Side-chain substitutions in a nanobody against a Cytophagales transposase

The target is a transposase from Cytophagales, possibly a single domain of the protein. The site is a face of beta strands with its surrounding loops, offering a mix of charged groups, hydrophobic side chains and exposed backbone. The binder is a 126-residue nanobody, numbered sequentially along its chain. Every structure and binding effect described here is a computer prediction, not a measurement.

Target sequence: MALAKKGSRSILVDEVQYRWKARSEPDGTTHVVVELYDTPQQSVVAFFQSTLPNNPEERRAITPATVSAIVTYALENGWNPEKKAKQLNVGFLDDKITV

Starting nanobody: QVQLVESGGGLVQAGGSLRLSCAASGNDFEILLAGWYRQTPGSQRELVATIQLNSINGAGNTNYVDSVKGRFTISGDNAKNTVYLQMSSLKPEDTAVYYCNLLASSGSFFDLETYWGQGTQVTVSS

The two are predicted to dock like this:
Amino acid sequence: MALAKKGSRSILVDEVQYRWKARSEPDGTTHVVVELYDTPQQSVVAFFQSTLPNNPEERRAITPATVSAIVTYALENGWNPEKKAKQLNVGFLDDKITV
Amino acid sequence: QVQLVESGGGLVQAGGSLRLSCAASGNDFEILLAGWYRQTPGSQRELVATIQLNSINGAGNTNYVDSVKGRFTISGDNAKNTVYLQMSSLKPEDTAVYYCNLLASSGSFFDLETYWGQGTQVTVSS
């Protein structure tokens, strides 16, 4: 396994391998970047509030299920991970995905 | 590499207005999220307002700290890579150094970059 991107993780979604990384920002948001593992072309970024929408005292965890839902949403909303293009920003997904 | 130029601070009487600007320049970048923060001596830097830019489902979405709602407006001009904070009905307690913060992508990089301005002083006299 190559360590090409520091702090990243991999995931399989519908038999395609992706690389992803999450980072929290001072404004109370978290972003997740996803790209193809082997030959990335267009990455995608999604944002979340750092706390759960119905429990502001509980920190949102970015899980494999979350990342899988991001990939699925992005593919349905104009992401083509195999075509060179500027990063796709799908915005805040708190109300668009439920995992 | 992205450079930030902040402007618009200064001294103003209570009840007055100021417009802060944060202009970003560089090659092959997009601003994803921008914010204004403020800090007084001896205190932690606090969030004032944020705006989401260049997203397919929420371009222009804003968030404000309660103490400035209705008085401050954050906005962005994507063509100029510039973010503004319109401050109205200013109070002495708004006196602080104001910092612009940008989260930006640069080309097809997997990692996003965070940029901070050097700060601009806003002083509101009673």
């Amino acid at each position: 396994m190559a360590l090409a991107k520091k702090g990243s993780r991999s995931i399989l979604v519908d038999e395609v391998q992706y690389r992803w990384k999450a980072r929290s920002e001072p404004d109370g948001t978290t972003h997740v970047v996803v790209e193809l593992y082997d030959t990335p072309q267009q990455s995608v970024v999604a944002f979340f509030q750092s706390t759960l929408p119905n429990n502001p005292e509980e920190r949102r965890a970015i899980t494999p299920a979350t990342v899988s839902a991001i990939v699925t949403y992005a593919l349905e909303n104009g992401w083509n991970p195999e075509k060179k293009a500027k990063q796709l920003n799908v915005g805040f997904l708190d109300d668009k995905i439920t995992v | 590499q992205v450079q930030l130029v902040e402007s618009g601070g200064g001294l103003v009487q209570a009840g007055g207005s100021l417009r802060l600007s944060c202009a970003a320049s560089g090659n092959d970048f997009e601003i994803l999220l921008a914010g204004w923060y403020r800090q007084t001596p001896g205190s932690q830097r606090e969030l004032v307002a944020t705006i989401q830019l260049n997203s397919i489902n929420g371009a222009g979405n804003t968030n404000y700290v309660d103490s400035v709602k209705g008085r401050f407006t954050i906005s962005g001009d994507n063509a100029k890579n510039t973010v503004y904070l319109q401050m109205s009905s200013l109070k002495p307690e708004d006196t602080a150094v104001y910092y612009c913060n940008l989260l930006a992508s640069s080309g097809s990089f997997f990692d996003l970059e965070t940029y901070w301005g050097q700060g601009t002083q806003v002083t509101v006299s009673s």

In the starting model, CDR1 rests on target F47, CDR2 hydrogen bonds along the target loop from N89 to F92, and CDR3 lies across the strands bearing target K21, R23, H31 and V33. Each candidate is made from, and compared with, the working design, meaning the best so far. Substitutions always refer to the nanobody.

The first candidate, S108N in CDR3, is predicted to be tolerated, with no real change in binding. Serine only grazes target E35, and asparagine finds no steady partner. Exchanging small polar residues at such a loosely engaged position seems to matter little, and the starting design stays.

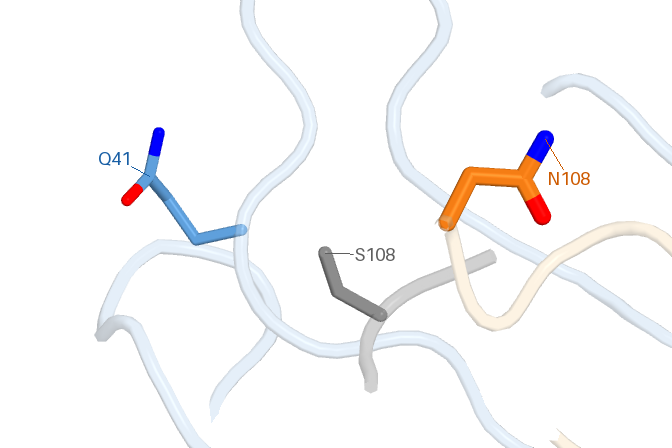
S108N near target Q41, with the old side chain in gray, the new one in orange and target residues in blue. These views use one predicted model apiece and draw its polar contacts as dashes; the discussion ignores those that don't recur across predictions.

L112Y, also in CDR3, is predicted to be severely damaging. Leucine sits against target H31 and V33 while its backbone hydrogen bonds to target R23. With tyrosine, the nanobody has no reliable modelled placement, so new contacts cannot be read. The ring may be too large for this spot, and leucine is kept.

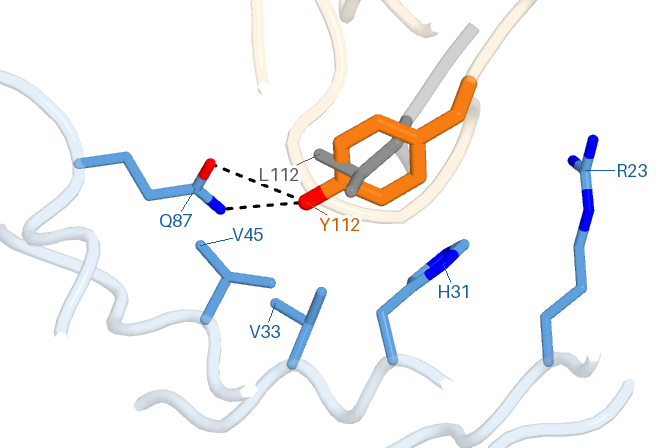
L112Y with target R23, H31, V33, V45 and Q87.

In CDR1, L33K is expected to help. Leucine makes only glancing contact with target D27, T29 and F47. Lysine forms a salt bridge with D27 and leans on F47, a plausible fit for a side chain with a hydrocarbon stem and a charged tip. Nanobody N57 also gains a hydrogen bond to target Y73. This candidate becomes the working design.

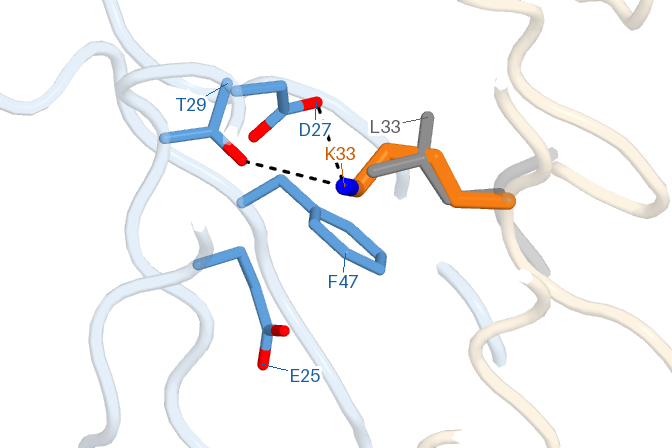
L33K with target E25, D27, T29 and F47.

Pairing S105R with F110L in CDR3 is expected to hurt badly. Arginine lies against target Q87, which serine scarcely reached. Leucine, however, gives up the broad contact that phenylalanine made with target residues including R19, W20, K21, V33 and E35, and merely brushes Q87. Either substitution could be responsible, and both are dropped.

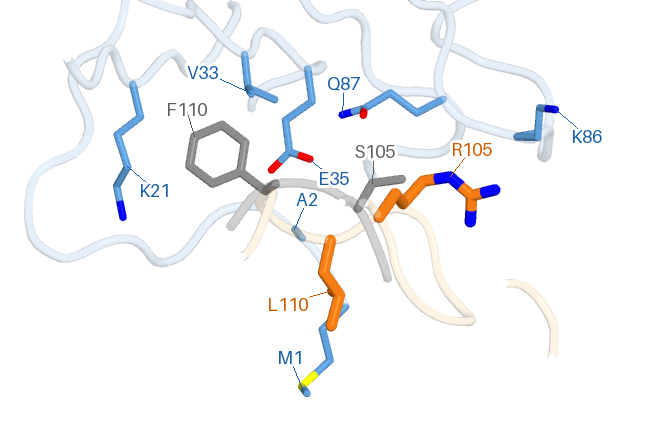
S105R and F110L with target M1, A2, K21, V33, E35, K86 and Q87.

The next candidate combines L32F in CDR1 with Q52L in CDR2 and is predicted to be advantageous. At position 32, leucine touched target F47 and N89. Phenylalanine also reaches target V45, Q87 and L88, and its backbone hydrogen bonds to N89. Leucine at 52 keeps glutamine's contacts with target F47 and F92 and adds G91. Fuller coverage of this largely hydrophobic patch may explain the gain, though this pair alone cannot apportion it. Both substitutions enter the working design.

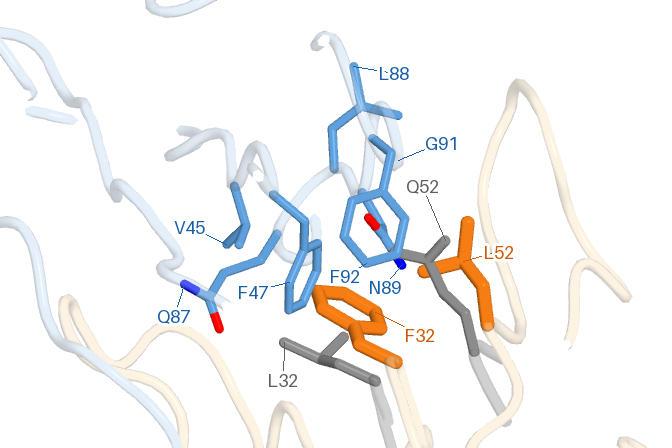
L32F and Q52L with target V45, F47, Q87, L88, N89, G91 and F92.

F32L in CDR1, together with L112P in CDR3, is predicted to be tolerated. Leucine at 32 holds on to target V45 and N89 but loses F47, Q87 and L88. Proline preserves the backbone hydrogen bond to target R23 and contacts V33 in place of H31 and V45. The contacts do not explain why these losses cost so little. The working design is unchanged.

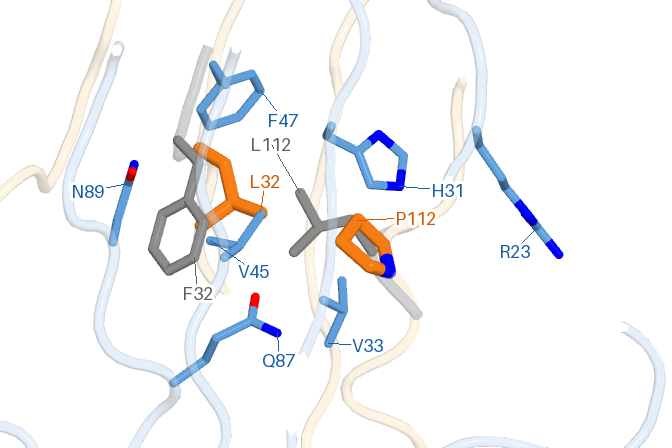
F32L and L112P with target R23, H31, V33, V45, F47, Q87 and N89.

Removing a CDR3 side chain with F110G is predicted to be advantageous. The ring's extensive contacts with the target strands vanish, but glycine keeps a backbone hydrogen bond to target Q87 and adds one to target E35. Nearby, nanobody G107 bonds to the backbone of target Q87, and nanobody S108 to those of target S43 and A85. Glycine can adopt backbone angles that other residues disfavor, and it probably lets the loop settle into this network. The earlier leucine, itself paired with another change, would not offer that freedom. G110 is carried forward.

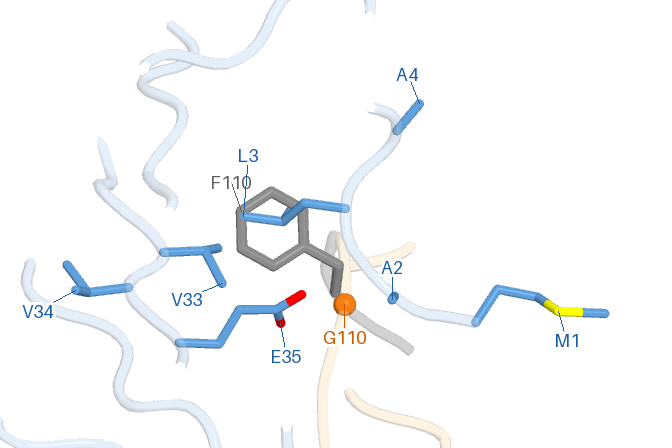
F110G with target M1, A2, L3, A4, V33, V34 and E35.

Adding a hydroxyl in CDR1 with F32Y is expected to hurt. Tyrosine gains a hydrogen bond to the backbone of target Q87, but loses phenylalanine's contact with target L88 and its backbone bond to target N89. Accommodating the polar group may shift the ring from its preferred seat, and new hydrogen bonds elsewhere do not compensate. Phenylalanine stays.

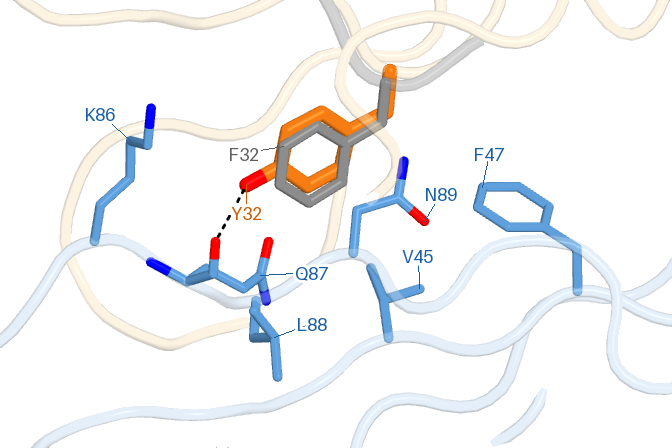
F32Y with target V45, F47, K86, Q87, L88 and N89.

S108R in CDR3 leaves predicted binding about level. Arginine keeps the backbone pairing with target S43, trades serine's hydrogen bond to target A85 for bonds to target Q41, and lies along target K84 and A85. The cost of ordering a long, flexible side chain may cancel what it gains, and serine is retained.

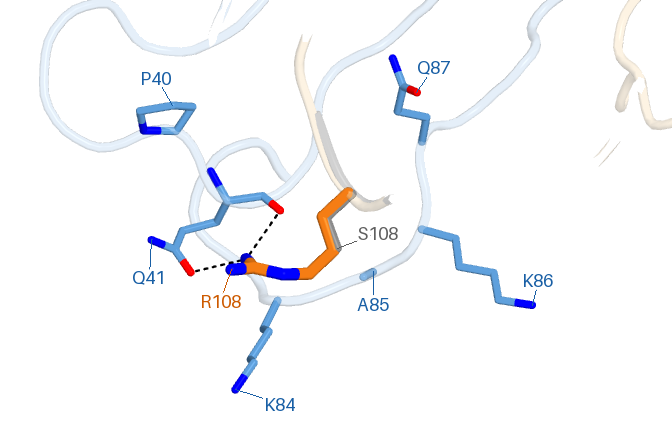
S108R with target P40, Q41, K84, A85, K86 and Q87.

In CDR2, S55Y is predicted to be tolerated. Serine hardly engages the target loop, whereas tyrosine rests on target N89 and G91. Meanwhile, nanobody F32 loses its backbone hydrogen bond to N89. There seems to be room for a ring but no net reward, so it is not adopted.

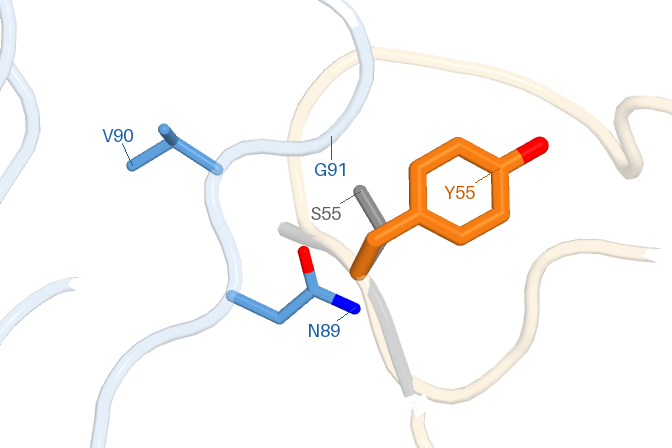
S55Y with target N89, V90 and G91.

L52I in CDR2 is expected neither to help nor to hurt. Isoleucine touches the same target F47, G91 and F92 as leucine, while some neighboring contacts form and others break. The patch appears indifferent to where the side chain branches, and leucine remains.

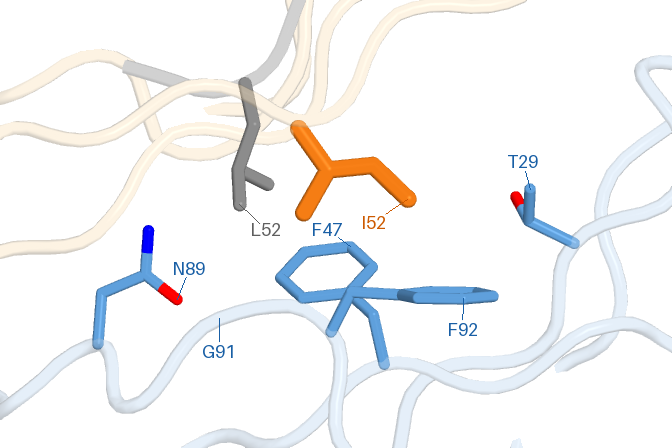
L52I with target T29, F47, N89, G91 and F92.

The reversion L52Q is predicted to be tolerated. Glutamine retains only target F92 of leucine's partners, and a few nearby hydrogen bonds disappear. That this makes so little difference suggests L32F supplied more of the earlier paired gain, although the nanobody has since changed at position 110. The working design keeps L52.

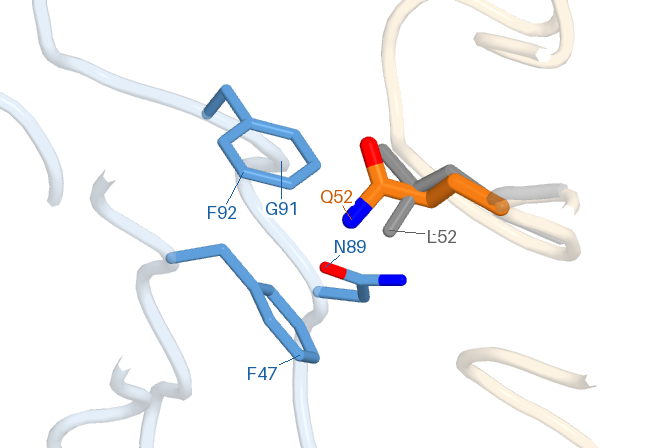
L52Q with target F47, N89, G91 and F92.

Combining L52W in CDR2 with F109G in CDR3 is predicted to be highly damaging. Tryptophan still touches target F47 and F92 but exchanges G91 for T29, and nanobody K33 loses its contact with F47 and its hydrogen bond to T29. At 109, phenylalanine's contacts with target M1, A2, P40 and Q41 give way to a backbone bond with M1. Crowding at 52, the missing ring at 109, or both could be the cause. Neither substitution is kept.

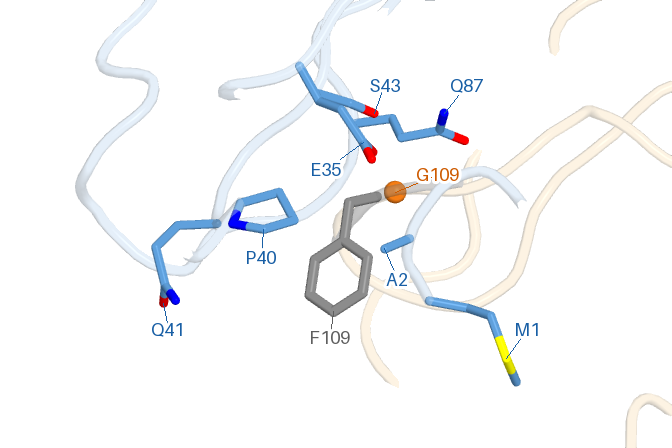
F109G with target M1, A2, E35, P40, Q41, S43 and Q87.

For K33R in CDR1, the prediction is essentially no change. Arginine preserves the salt bridge to target D27 and the contact with target F47, losing lysine's hydrogen bond to target T29 while reaching target F92. The shared positive charge is probably what counts. Lysine stays in place.

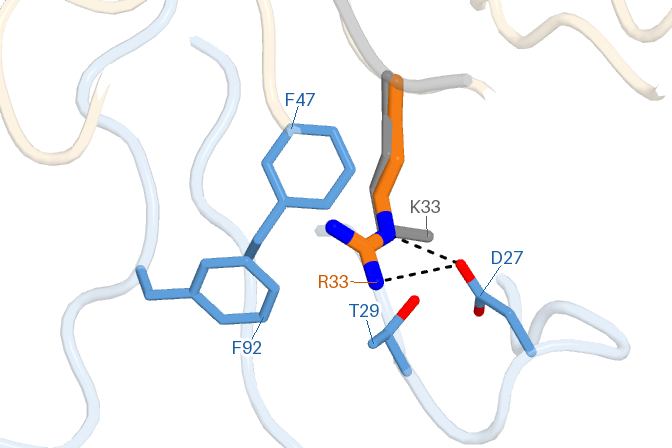
K33R with target D27, T29, F47 and F92.

Two CDR1 substitutions, E30N and F32L, are together expected to hurt. Position 30 remains on the fringe near target K86 with either residue, though asparagine removes a negative charge beside that lysine. Leucine at 32 loses target Q87 and L88, and nanobody G107 loses its backbone bond to Q87. The smaller side chain is a plausible cause, but F32L was tolerated in an earlier pairing, so the blame is uncertain. The pair is discarded.

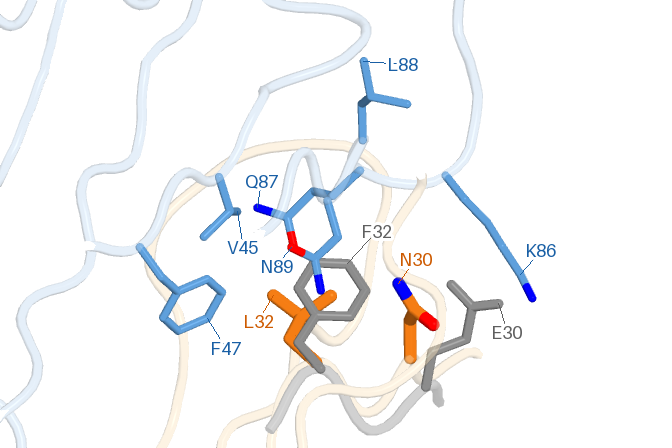
E30N and F32L with target V45, F47, K86, Q87, L88 and N89.

N54D with I56W, both in CDR2, is predicted to be tolerated. Aspartate, like asparagine, only skims target N89. Tryptophan keeps isoleucine's contacts with target L88 and V90 and its backbone pairing with N89, and extends to target A74 and N77. The added surface brings no evident benefit in this pair, and the working design stands.

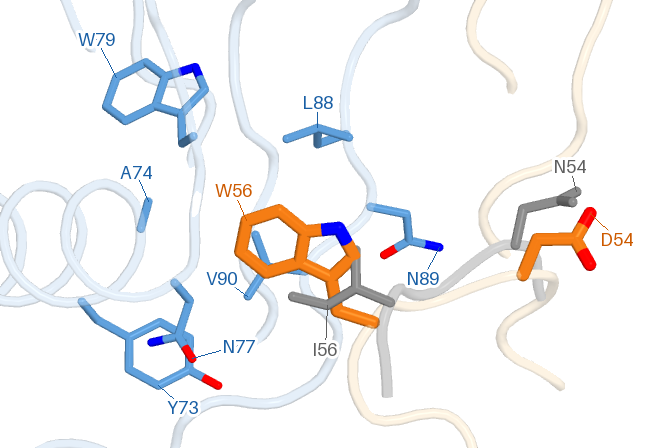
N54D and I56W with target Y73, A74, N77, W79, L88, N89 and V90.

G110K in CDR3 is predicted to be damaging. Lysine reaches target M1 and A2 and keeps the backbone bond to target Q87, but loses the one to target E35. Farther away, nanobody K33 and Y37 lose hydrogen bonds to target T29 and D27. Despite new polar contacts along CDR3, restoring a side chain seems to disturb the fit that glycine allows. Glycine is retained.

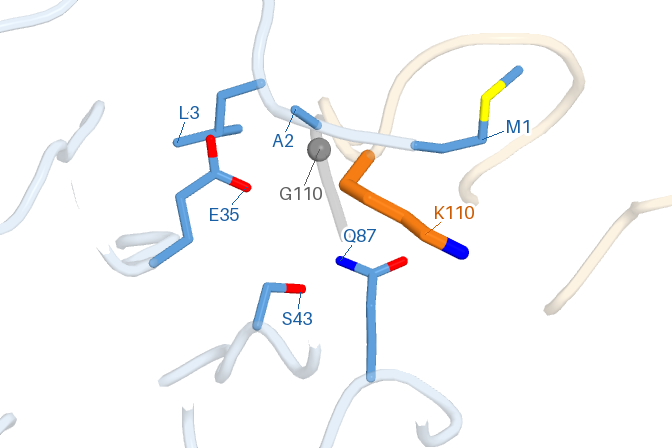
G110K with target M1, A2, L3, E35, S43 and Q87.

Changing CDR3 with L112I and T114V makes little predicted difference. Isoleucine keeps the backbone bond to target R23 and the contact with target H31, but loses target V45. Valine lacks the hydroxyl with which threonine can bond to R23, and sits loosely near target E25. That hydrogen bond appears dispensable in this pairing, and the working design is unchanged.

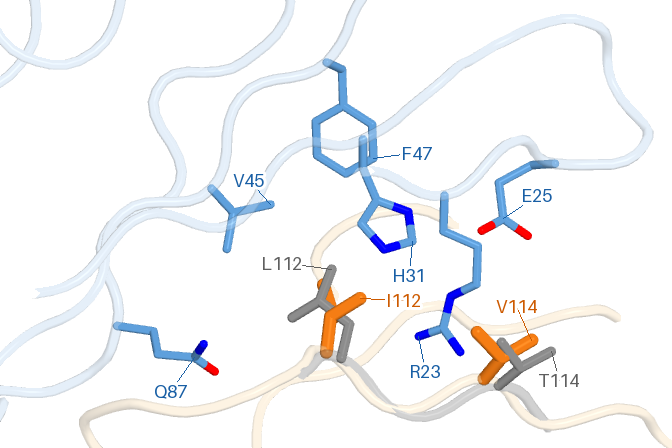
L112I and T114V with target R23, E25, H31, V45, F47 and Q87.

The best design overall carries L32F, L33K, Q52L and F110G. It is predicted to bind far better than the starting nanobody, and its interface is modelled with confidence.

Final nanobody: QVQLVESGGGLVQAGGSLRLSCAASGNDFEIFKAGWYRQTPGSQRELVATILLNSINGAGNTNYVDSVKGRFTISGDNAKNTVYLQMSSLKPEDTAVYYCNLLASSGSFGDLETYWGQGTQVTVSS

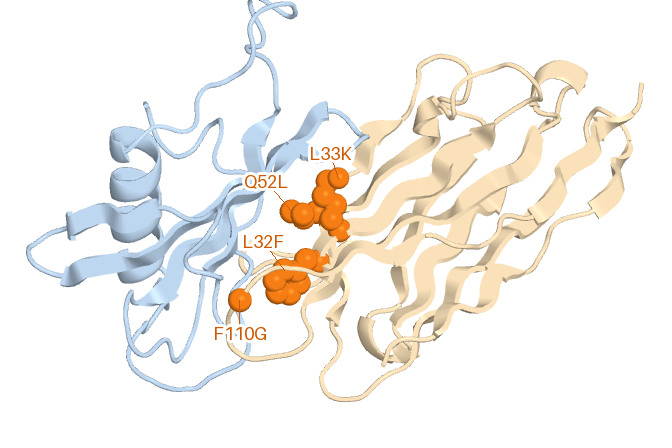
The whole final complex, with the target in pale blue, the nanobody in pale orange and side chains that differ from the start as orange spheres.

Against this target, the predictions favor a positive side chain at nanobody position 33, lysine or arginine, to pair with target D27 beside F47. They favor phenylalanine at 32, against target V45 and the stretch from Q87 to N89, and glycine at 110, where CDR3 can hydrogen bond through its backbone around target E35, S43 and Q87. Position 52 accepts medium-sized residues next to target F92, and 112 suits a compact aliphatic residue whose backbone bonds to target R23. The CDR2 backbone bonds to target N89 are worth preserving, while extra bulk at 55, 56 or 108 shows no predicted gain.

The predictions argue against tyrosine at 32 or 112 and lysine at 110. They also disfavor S105R with F110L, L52W with F109G, and E30N with F32L, though only as pairs. Overall they favor a well-placed charge, a snug aromatic ring and a CDR3 backbone free to meet the target, more than sheer contact area.